Interviewer: Two chains are on the table. The target is a cupin domain protein from Acidithrix, and the binder is a 71-residue minibinder made of helices.
Target sequence: MKIVELGETFPIRPERYSGDVAIQALRVSPNPADGDILHVQYEPNCVTNWHRHPGGQFIYILSESAIIGVEGEEPTHVKKGSLVVVTPGERHWHGATVNDPAEILTFTFGITKWEDASITK
Starting binder: MKDIKKMTPKERVEYAYEEGEKLAKKYLNGEIKTLEDIKEVFDWFKRHGKGNEAYEFKQAVYEVFEEHEKQ
Where do they meet?

Designer: On the target, the site runs through the loop E8-R13, the strand residues I23-A25, the stretch V28-P32, then D36, L38 and I111. It mixes greasy surface (F10, I12, V28, P30, P32, I111) with charge (E8, R13, R16, D36) and exposed backbone. The binder's third helix does most of the work. Its N52 hydrogen-bonds to the target's backbone at F10, I23 and A25, Y55 sits among I12, V28, D36 and L38, K58 pairs with D36, Y62 lies against P32 and I111, and E63 pairs with R16. From helix 2, F42 covers V28, S29 and P30. None of these binders has been made or tested in a laboratory; the structures and every effect on binding are computed predictions.

Interviewer: The first mutant carries two substitutions in helix 3, N52->I and K58->R. How does it compare with the starting design?

Designer: It is superior by the score, so both substitutions enter the working design. I52 gives up the hydrogen bonds to the target's backbone and instead lies against F10 and A25. R58 keeps what K58 has, the salt bridge with D36 and the hydrogen bond to the backbone of S29, while its packing moves from P30 to P32. A greasy side chain plausibly suits F10, but the pair doesn't show which substitution matters.

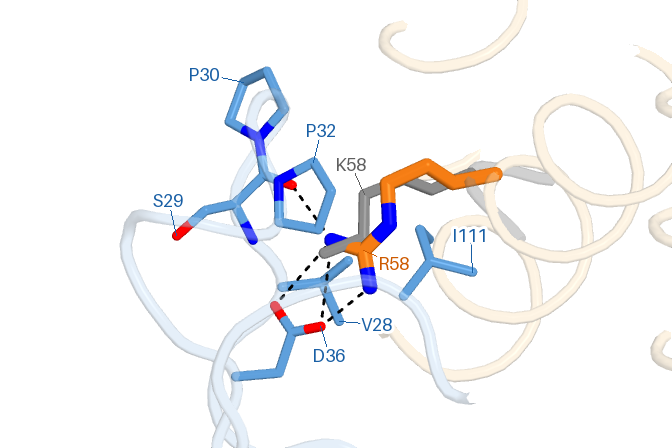
Close-up of K58->R, with the old side chain gray, the new one orange and the target's V28, S29, P30, P32, D36 and I111 blue. The close-ups each come from a single predicted structure, whose polar contacts are dashed; the description keeps to bonds found in a majority of the models.

Interviewer: Next, K46->W in helix 2 together with Y62->I in helix 3?

Designer: This mutant is much inferior by the score, and the working design stays put. K46 hydrogen-bonds to the target's backbone at V28; W46 swaps that for packing against K2, R27 and V28. I62 still reaches P32 and I111, but without an aromatic ring. One possible reason is that bulky W46 meets two charged lysine and arginine neighbors, though the two changes can't be separated.

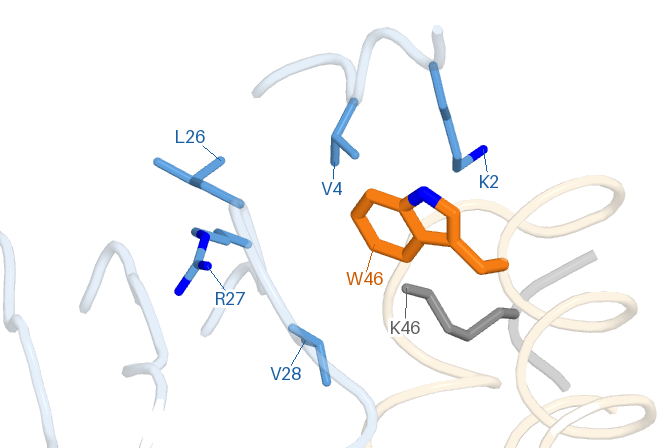
Close-up of K46->W beside the target's K2, V4, L26, R27 and V28.

Interviewer: What about Y62->W with E66->Q, both late in helix 3?

Designer: Inferior by the score, so neither is kept. W62 holds on to the target's I111 but loses P32. Q66 has no charge to pair with K113, which E66 does through a salt bridge. Either loss could contribute.

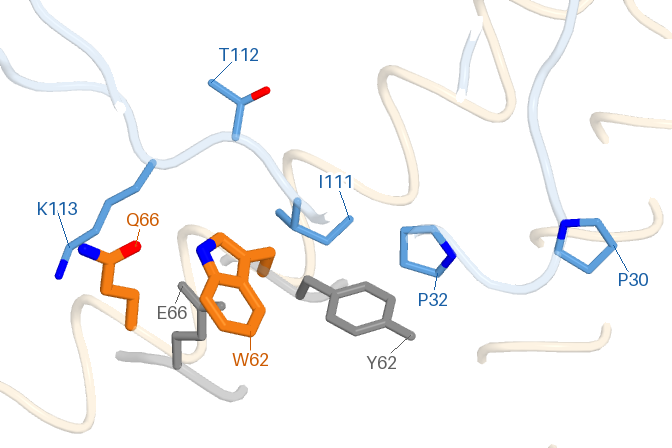
Close-up of Y62->W and E66->Q near the target's P30, P32, I111, T112 and K113.

Interviewer: And Q59->V paired with Y62->M?

Designer: By the score, that mutant is much inferior, and it is dropped. Q59 hydrogen-bonds to the target's backbone at T112, which V59 can't do with its nonpolar side chain. M62 touches I111 but no longer P32, and the neighboring E63 loses its salt bridge with R16. With so much changing at once, no single cause stands out.

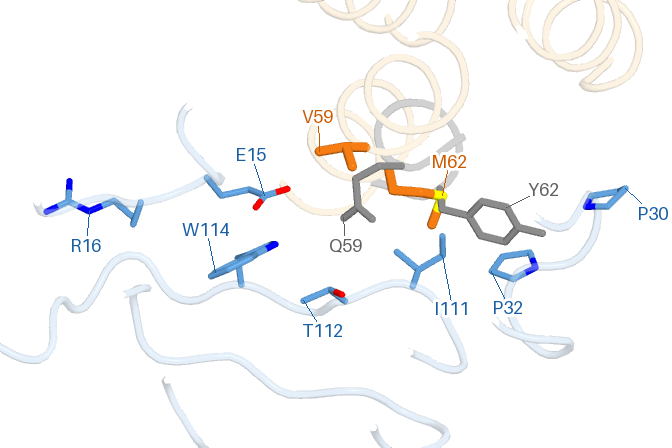
Close-up of Q59->V and Y62->M near the target's E15, R16, P30, P32, I111, T112 and W114.

Interviewer: Now K39->S in helix 2 and Q59->R in helix 3.

Designer: The score places it as inferior, so the working design is unchanged. K39 only grazes the target's P30, and S39 doesn't reach it. R59 loses the bond to T112 and puts a positive charge near R16, which is also positive. That repulsion is a likely part of the problem, but S39 may share the blame.

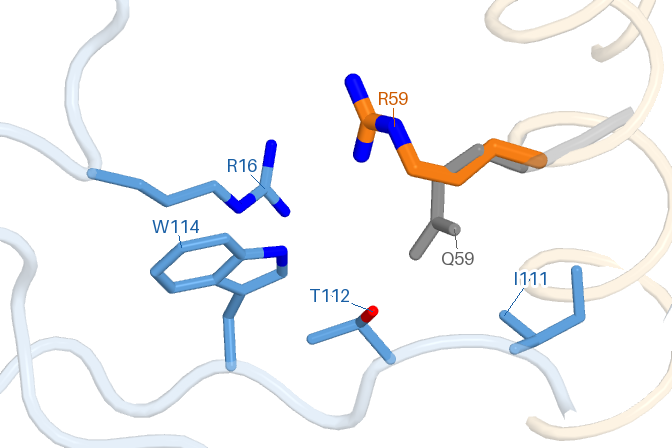
Close-up of Q59->R near the target's R16, I111, T112 and W114.

Interviewer: K46->E and E66->K reverse the charge at two positions. What happens?

Designer: The mutant is inferior by the score and isn't carried forward. E46 loses the hydrogen bond to V28's backbone and just brushes that residue. K66 gives up the salt bridge with the target's K113, and Y62 comes away from P32. Lysine facing lysine is an unfavorable match, which may explain some of the drop.

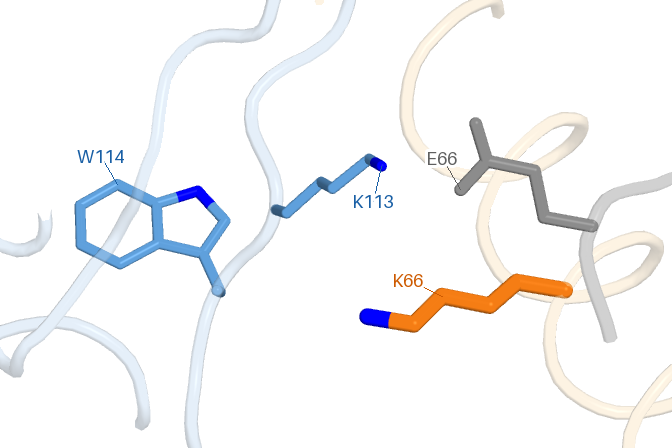
Close-up of E66->K near the target's K113 and W114.

Interviewer: Then Q59->H alongside E63->Q?

Designer: Again the working design stands, because this one is inferior by the score. H59 trades the bond to T112's backbone for a hydrogen bond to the target's R16. Q63, being neutral, drops the salt bridge E63 makes with that same arginine. Losing the charge pair probably outweighs the new hydrogen bond, though the pairing leaves that open.

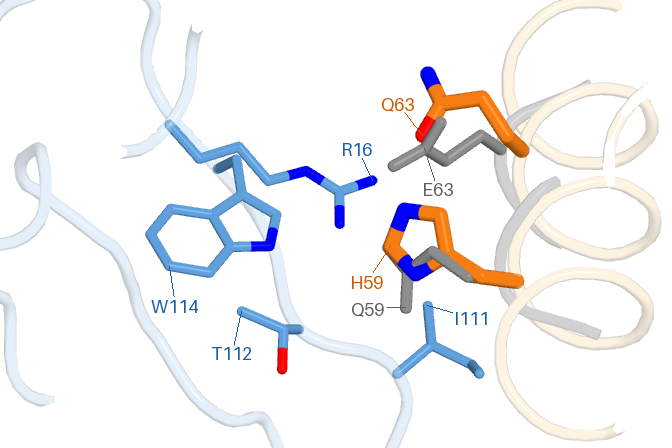
Close-up of Q59->H and E63->Q near the target's R16, I111, T112 and W114.

Interviewer: K10->E in helix 1, with Q59->K?

Designer: Inferior by the score, and set aside. K10 is only at the edge of the target's P11, and E10 makes no steady contact. K59 loses the bond to T112 and brings a positive charge close to R16, so repulsion is again a reasonable suspect, without proof that it acts alone.

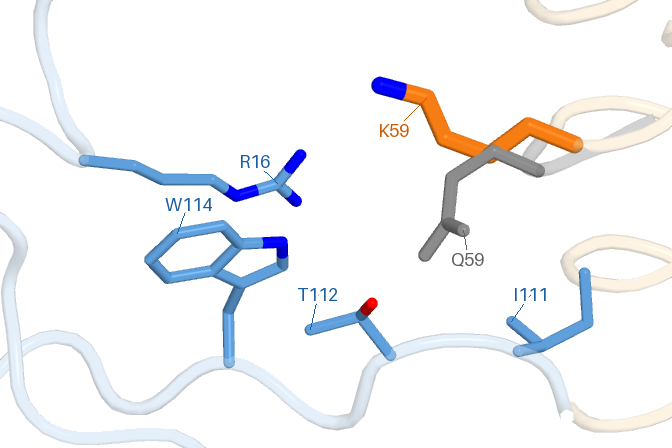
Close-up of Q59->K near the target's R16, I111, T112 and W114.

Interviewer: Here is a single substitution, R58->K, which takes that position back to the starting residue.

Designer: It is level by the score, and the working design keeps R58. K58 retains the salt bridge with the target's D36 and the bond to S29's backbone, and packs on P30 rather than P32. Both side chains are long and positive, which fits the similar result. It also suggests that K58->R adds little to the first mutant's gain.

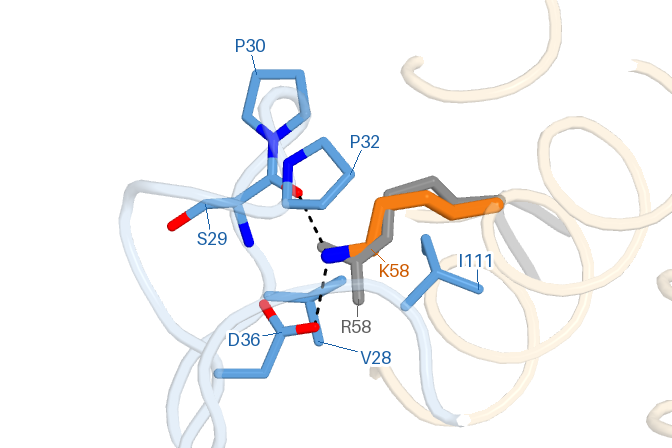
Close-up of R58->K near the target's V28, S29, P30, P32, D36 and I111.

Interviewer: And E66->Q, this time by itself?

Designer: No real difference by the score, so E66 stays. Q66 gives up the salt bridge with the target's K113 and merely skims I111. That charge pair therefore looks dispensable in the prediction, which points toward Y62->W, or the combination, in the earlier mutant that carries both.

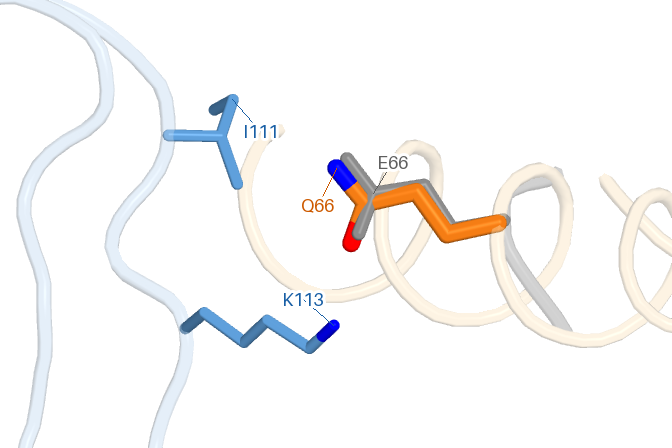
Close-up of E66->Q near the target's I111 and K113.

Interviewer: In helix 1, V13->I and Y17->F go in together.

Designer: This mutant too is level by the score, and neither substitution is adopted. I13 still covers the target's F10 and adds R13. F17 leaves the edge of R16 and lies against R13. These are small changes in size and polarity, and the modelled contacts shift only modestly.

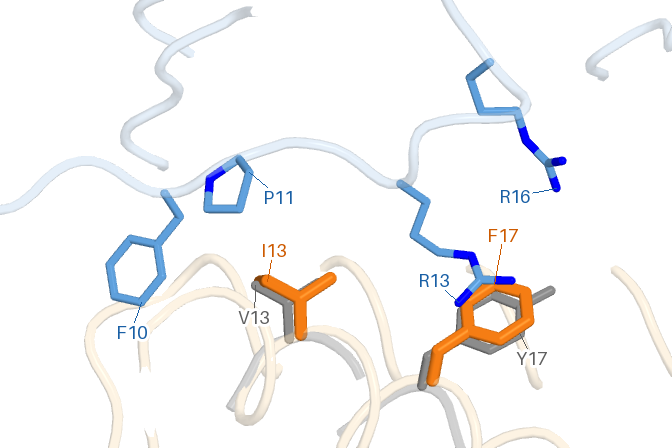
Close-up of V13->I and Y17->F near the target's F10, P11, R13 and R16.

Interviewer: I52->N restores the starting residue at 52, and E56->S comes with it. Where does that land?

Designer: Superior by the score, so N52 and S56 both join the working design. N52 recovers hydrogen bonds to the target's backbone at I23 and A25 and packs on I12. S56 loses E56's salt bridge with R16 and only skims I12. Elsewhere, P9 and K50 reach E8 and K10 reaches F10, while Q59 loses its bond to T112. The polar contacts of N52 may help, but isoleucine also came in with a gain, so the value of this position seems to depend on its surroundings.

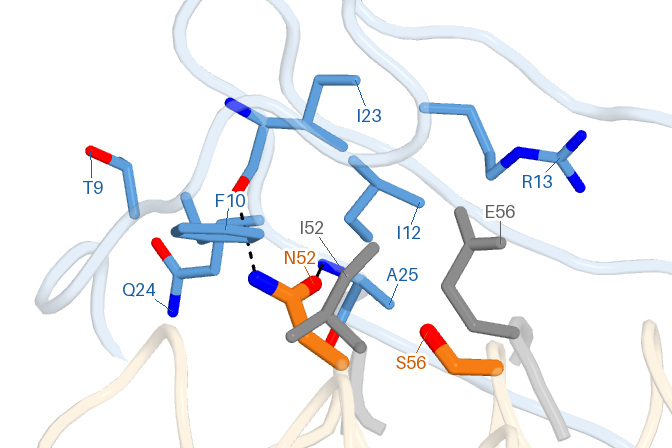
Close-up of I52->N and E56->S near the target's T9, F10, I12, R13, I23, Q24 and A25.

Interviewer: Y62->F, alone, removes one hydroxyl group.

Designer: That is superior by the score, and F62 is carried forward. The listed contacts are the same before and after: the ring lies against the target's P32 and I111. The contacts don't explain the gain; a less polar ring beside two greasy residues is a plausible reason.

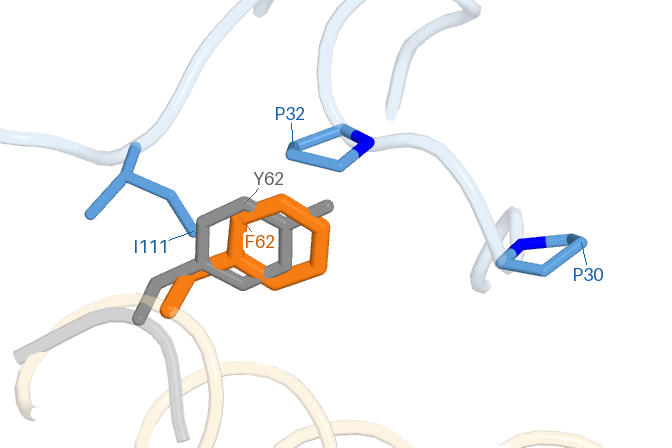
Close-up of Y62->F near the target's P30, P32 and I111.

Interviewer: Two prolines next, K10->P and R58->P.

Designer: Much inferior by the score, so both are rejected. The model can't settle on a placement for this binder, so its new contacts can't be read. Both positions are in helices, where proline tends to be disruptive, and P58 has no charge to offer the target's D36.

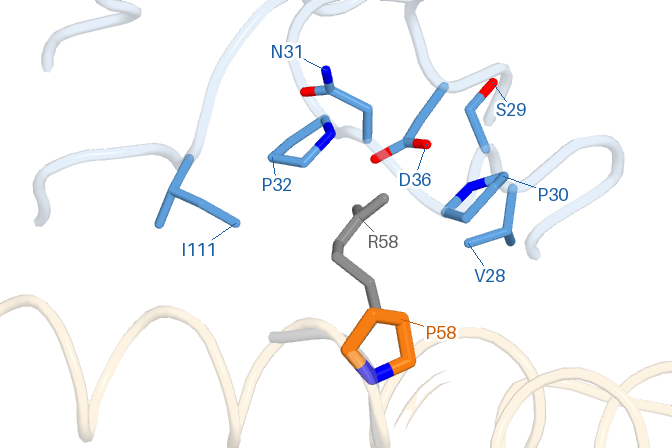
Close-up of R58->P, laid onto the earlier design's pose, near the target's V28, S29, P30, N31, P32, D36 and I111.

Interviewer: And R58->L on its own?

Designer: The score makes it much inferior, and R58 remains. Here too the predicted placement is unreliable. Leucine can't form the salt bridge with the target's D36 or the hydrogen bond to S29's backbone, and since this is a single substitution, the drop belongs to position 58.

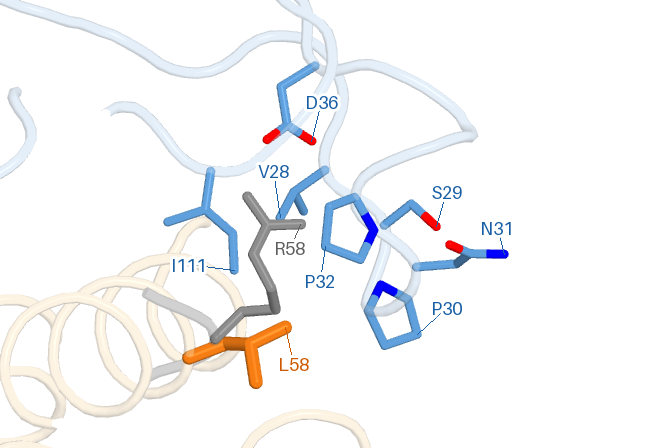
Close-up of R58->L near the target's V28, S29, P30, N31, P32, D36 and I111.

Interviewer: N52->S with Q59->R?

Designer: Much inferior by the score; the working design holds. S52 is shorter, loses the bonds to the backbone of I23 and A25, and rests on F10 instead. R59 sits near the target's R13 and R16, positive against positive. K50 also loses its salt bridge with E8. Both substitutions are plausible culprits.

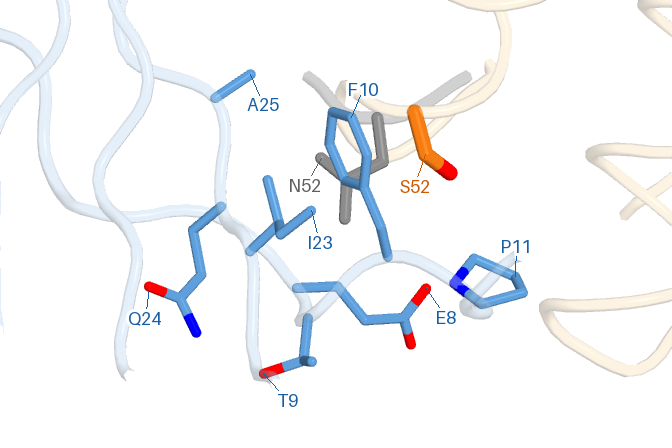
Close-up of N52->S near the target's E8, T9, F10, P11, I23, Q24 and A25.

Interviewer: At the start of helix 1, P9->L and R12->K?

Designer: Much inferior by the score, and not kept. L9 still covers the target's E8 and F10 and adds T9. K12 keeps the positive charge but not the salt bridge R12 makes with E8, and K50 lets go of E8 as well. The weakened hold on E8 may matter, though the pair hides each share.

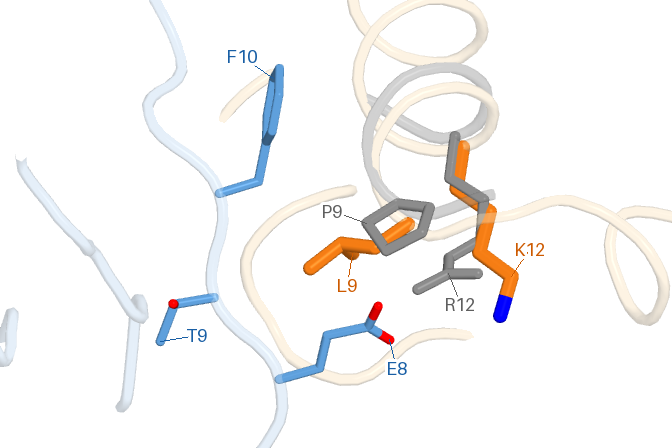
Close-up of P9->L and R12->K near the target's E8, T9 and F10.

Interviewer: Finally, R12->V with R58->H?

Designer: Much inferior by the score, so the working design is left as it is. V12 has no charge for the target's E8. H58 packs on P30 and P32 but loses both the salt bridge with D36 and the bond to S29's backbone. Two charge pairs vanish together, a likely reason for the size of the drop.

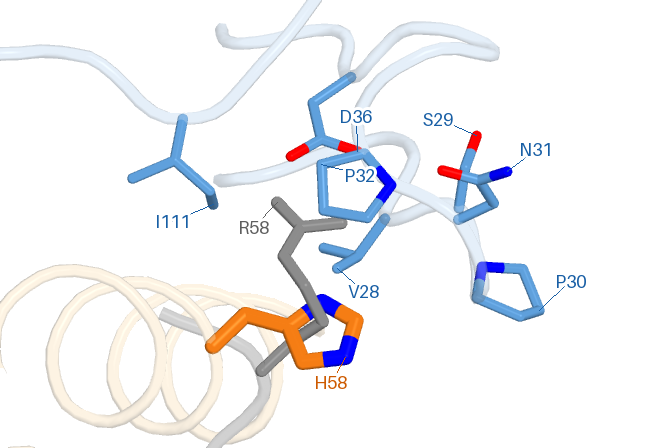
Close-up of R58->H near the target's V28, S29, P30, N31, P32, D36 and I111.

Interviewer: So which design ends up best overall?

Designer: The one carrying K58->R, E56->S and Y62->F, with N52 back as it began. It is much superior to the starting design by the score, and its interface is predicted with confidence.
Final binder: MKDIKKMTPKERVEYAYEEGEKLAKKYLNGEIKTLEDIKEVFDWFKRHGKGNEAYSFRQAVFEVFEEHEKQ

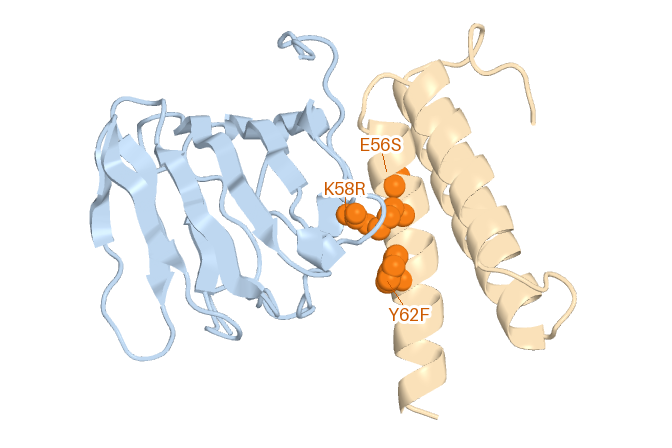
The whole final complex, with the target pale blue, the binder pale orange and the side chains that differ from the start shown as orange spheres.

Interviewer: What does this target want from a binder?

Designer: The predictions favor a long, positive side chain at 58, facing D36 and the backbone of S29. Arginine and lysine are level there, leucine alone is much inferior, and proline and histidine fare badly in pairs. At 62 they favor a flat aromatic ring against P32 and I111: phenylalanine beats tyrosine on its own, while tryptophan, methionine and isoleucine appear only in losing pairs.

Position 52 is subtler. Asparagine, bonded to the target's backbone, is in the best design, isoleucine also arrives with a gain, and serine appears in a much inferior pair. Around them, Y55 and F42 fill the greasy surface and are never varied. R12 and K50 answer the negative E8, and E63 answers R13 and R16, so keeping those charges looks prudent, although their losses are never tested singly.

As for what to avoid, extra positive charge at 59, near R16, is in an inferior mutant each time, always with a partner. The salt bridge from E66 to K113, by contrast, looks expendable.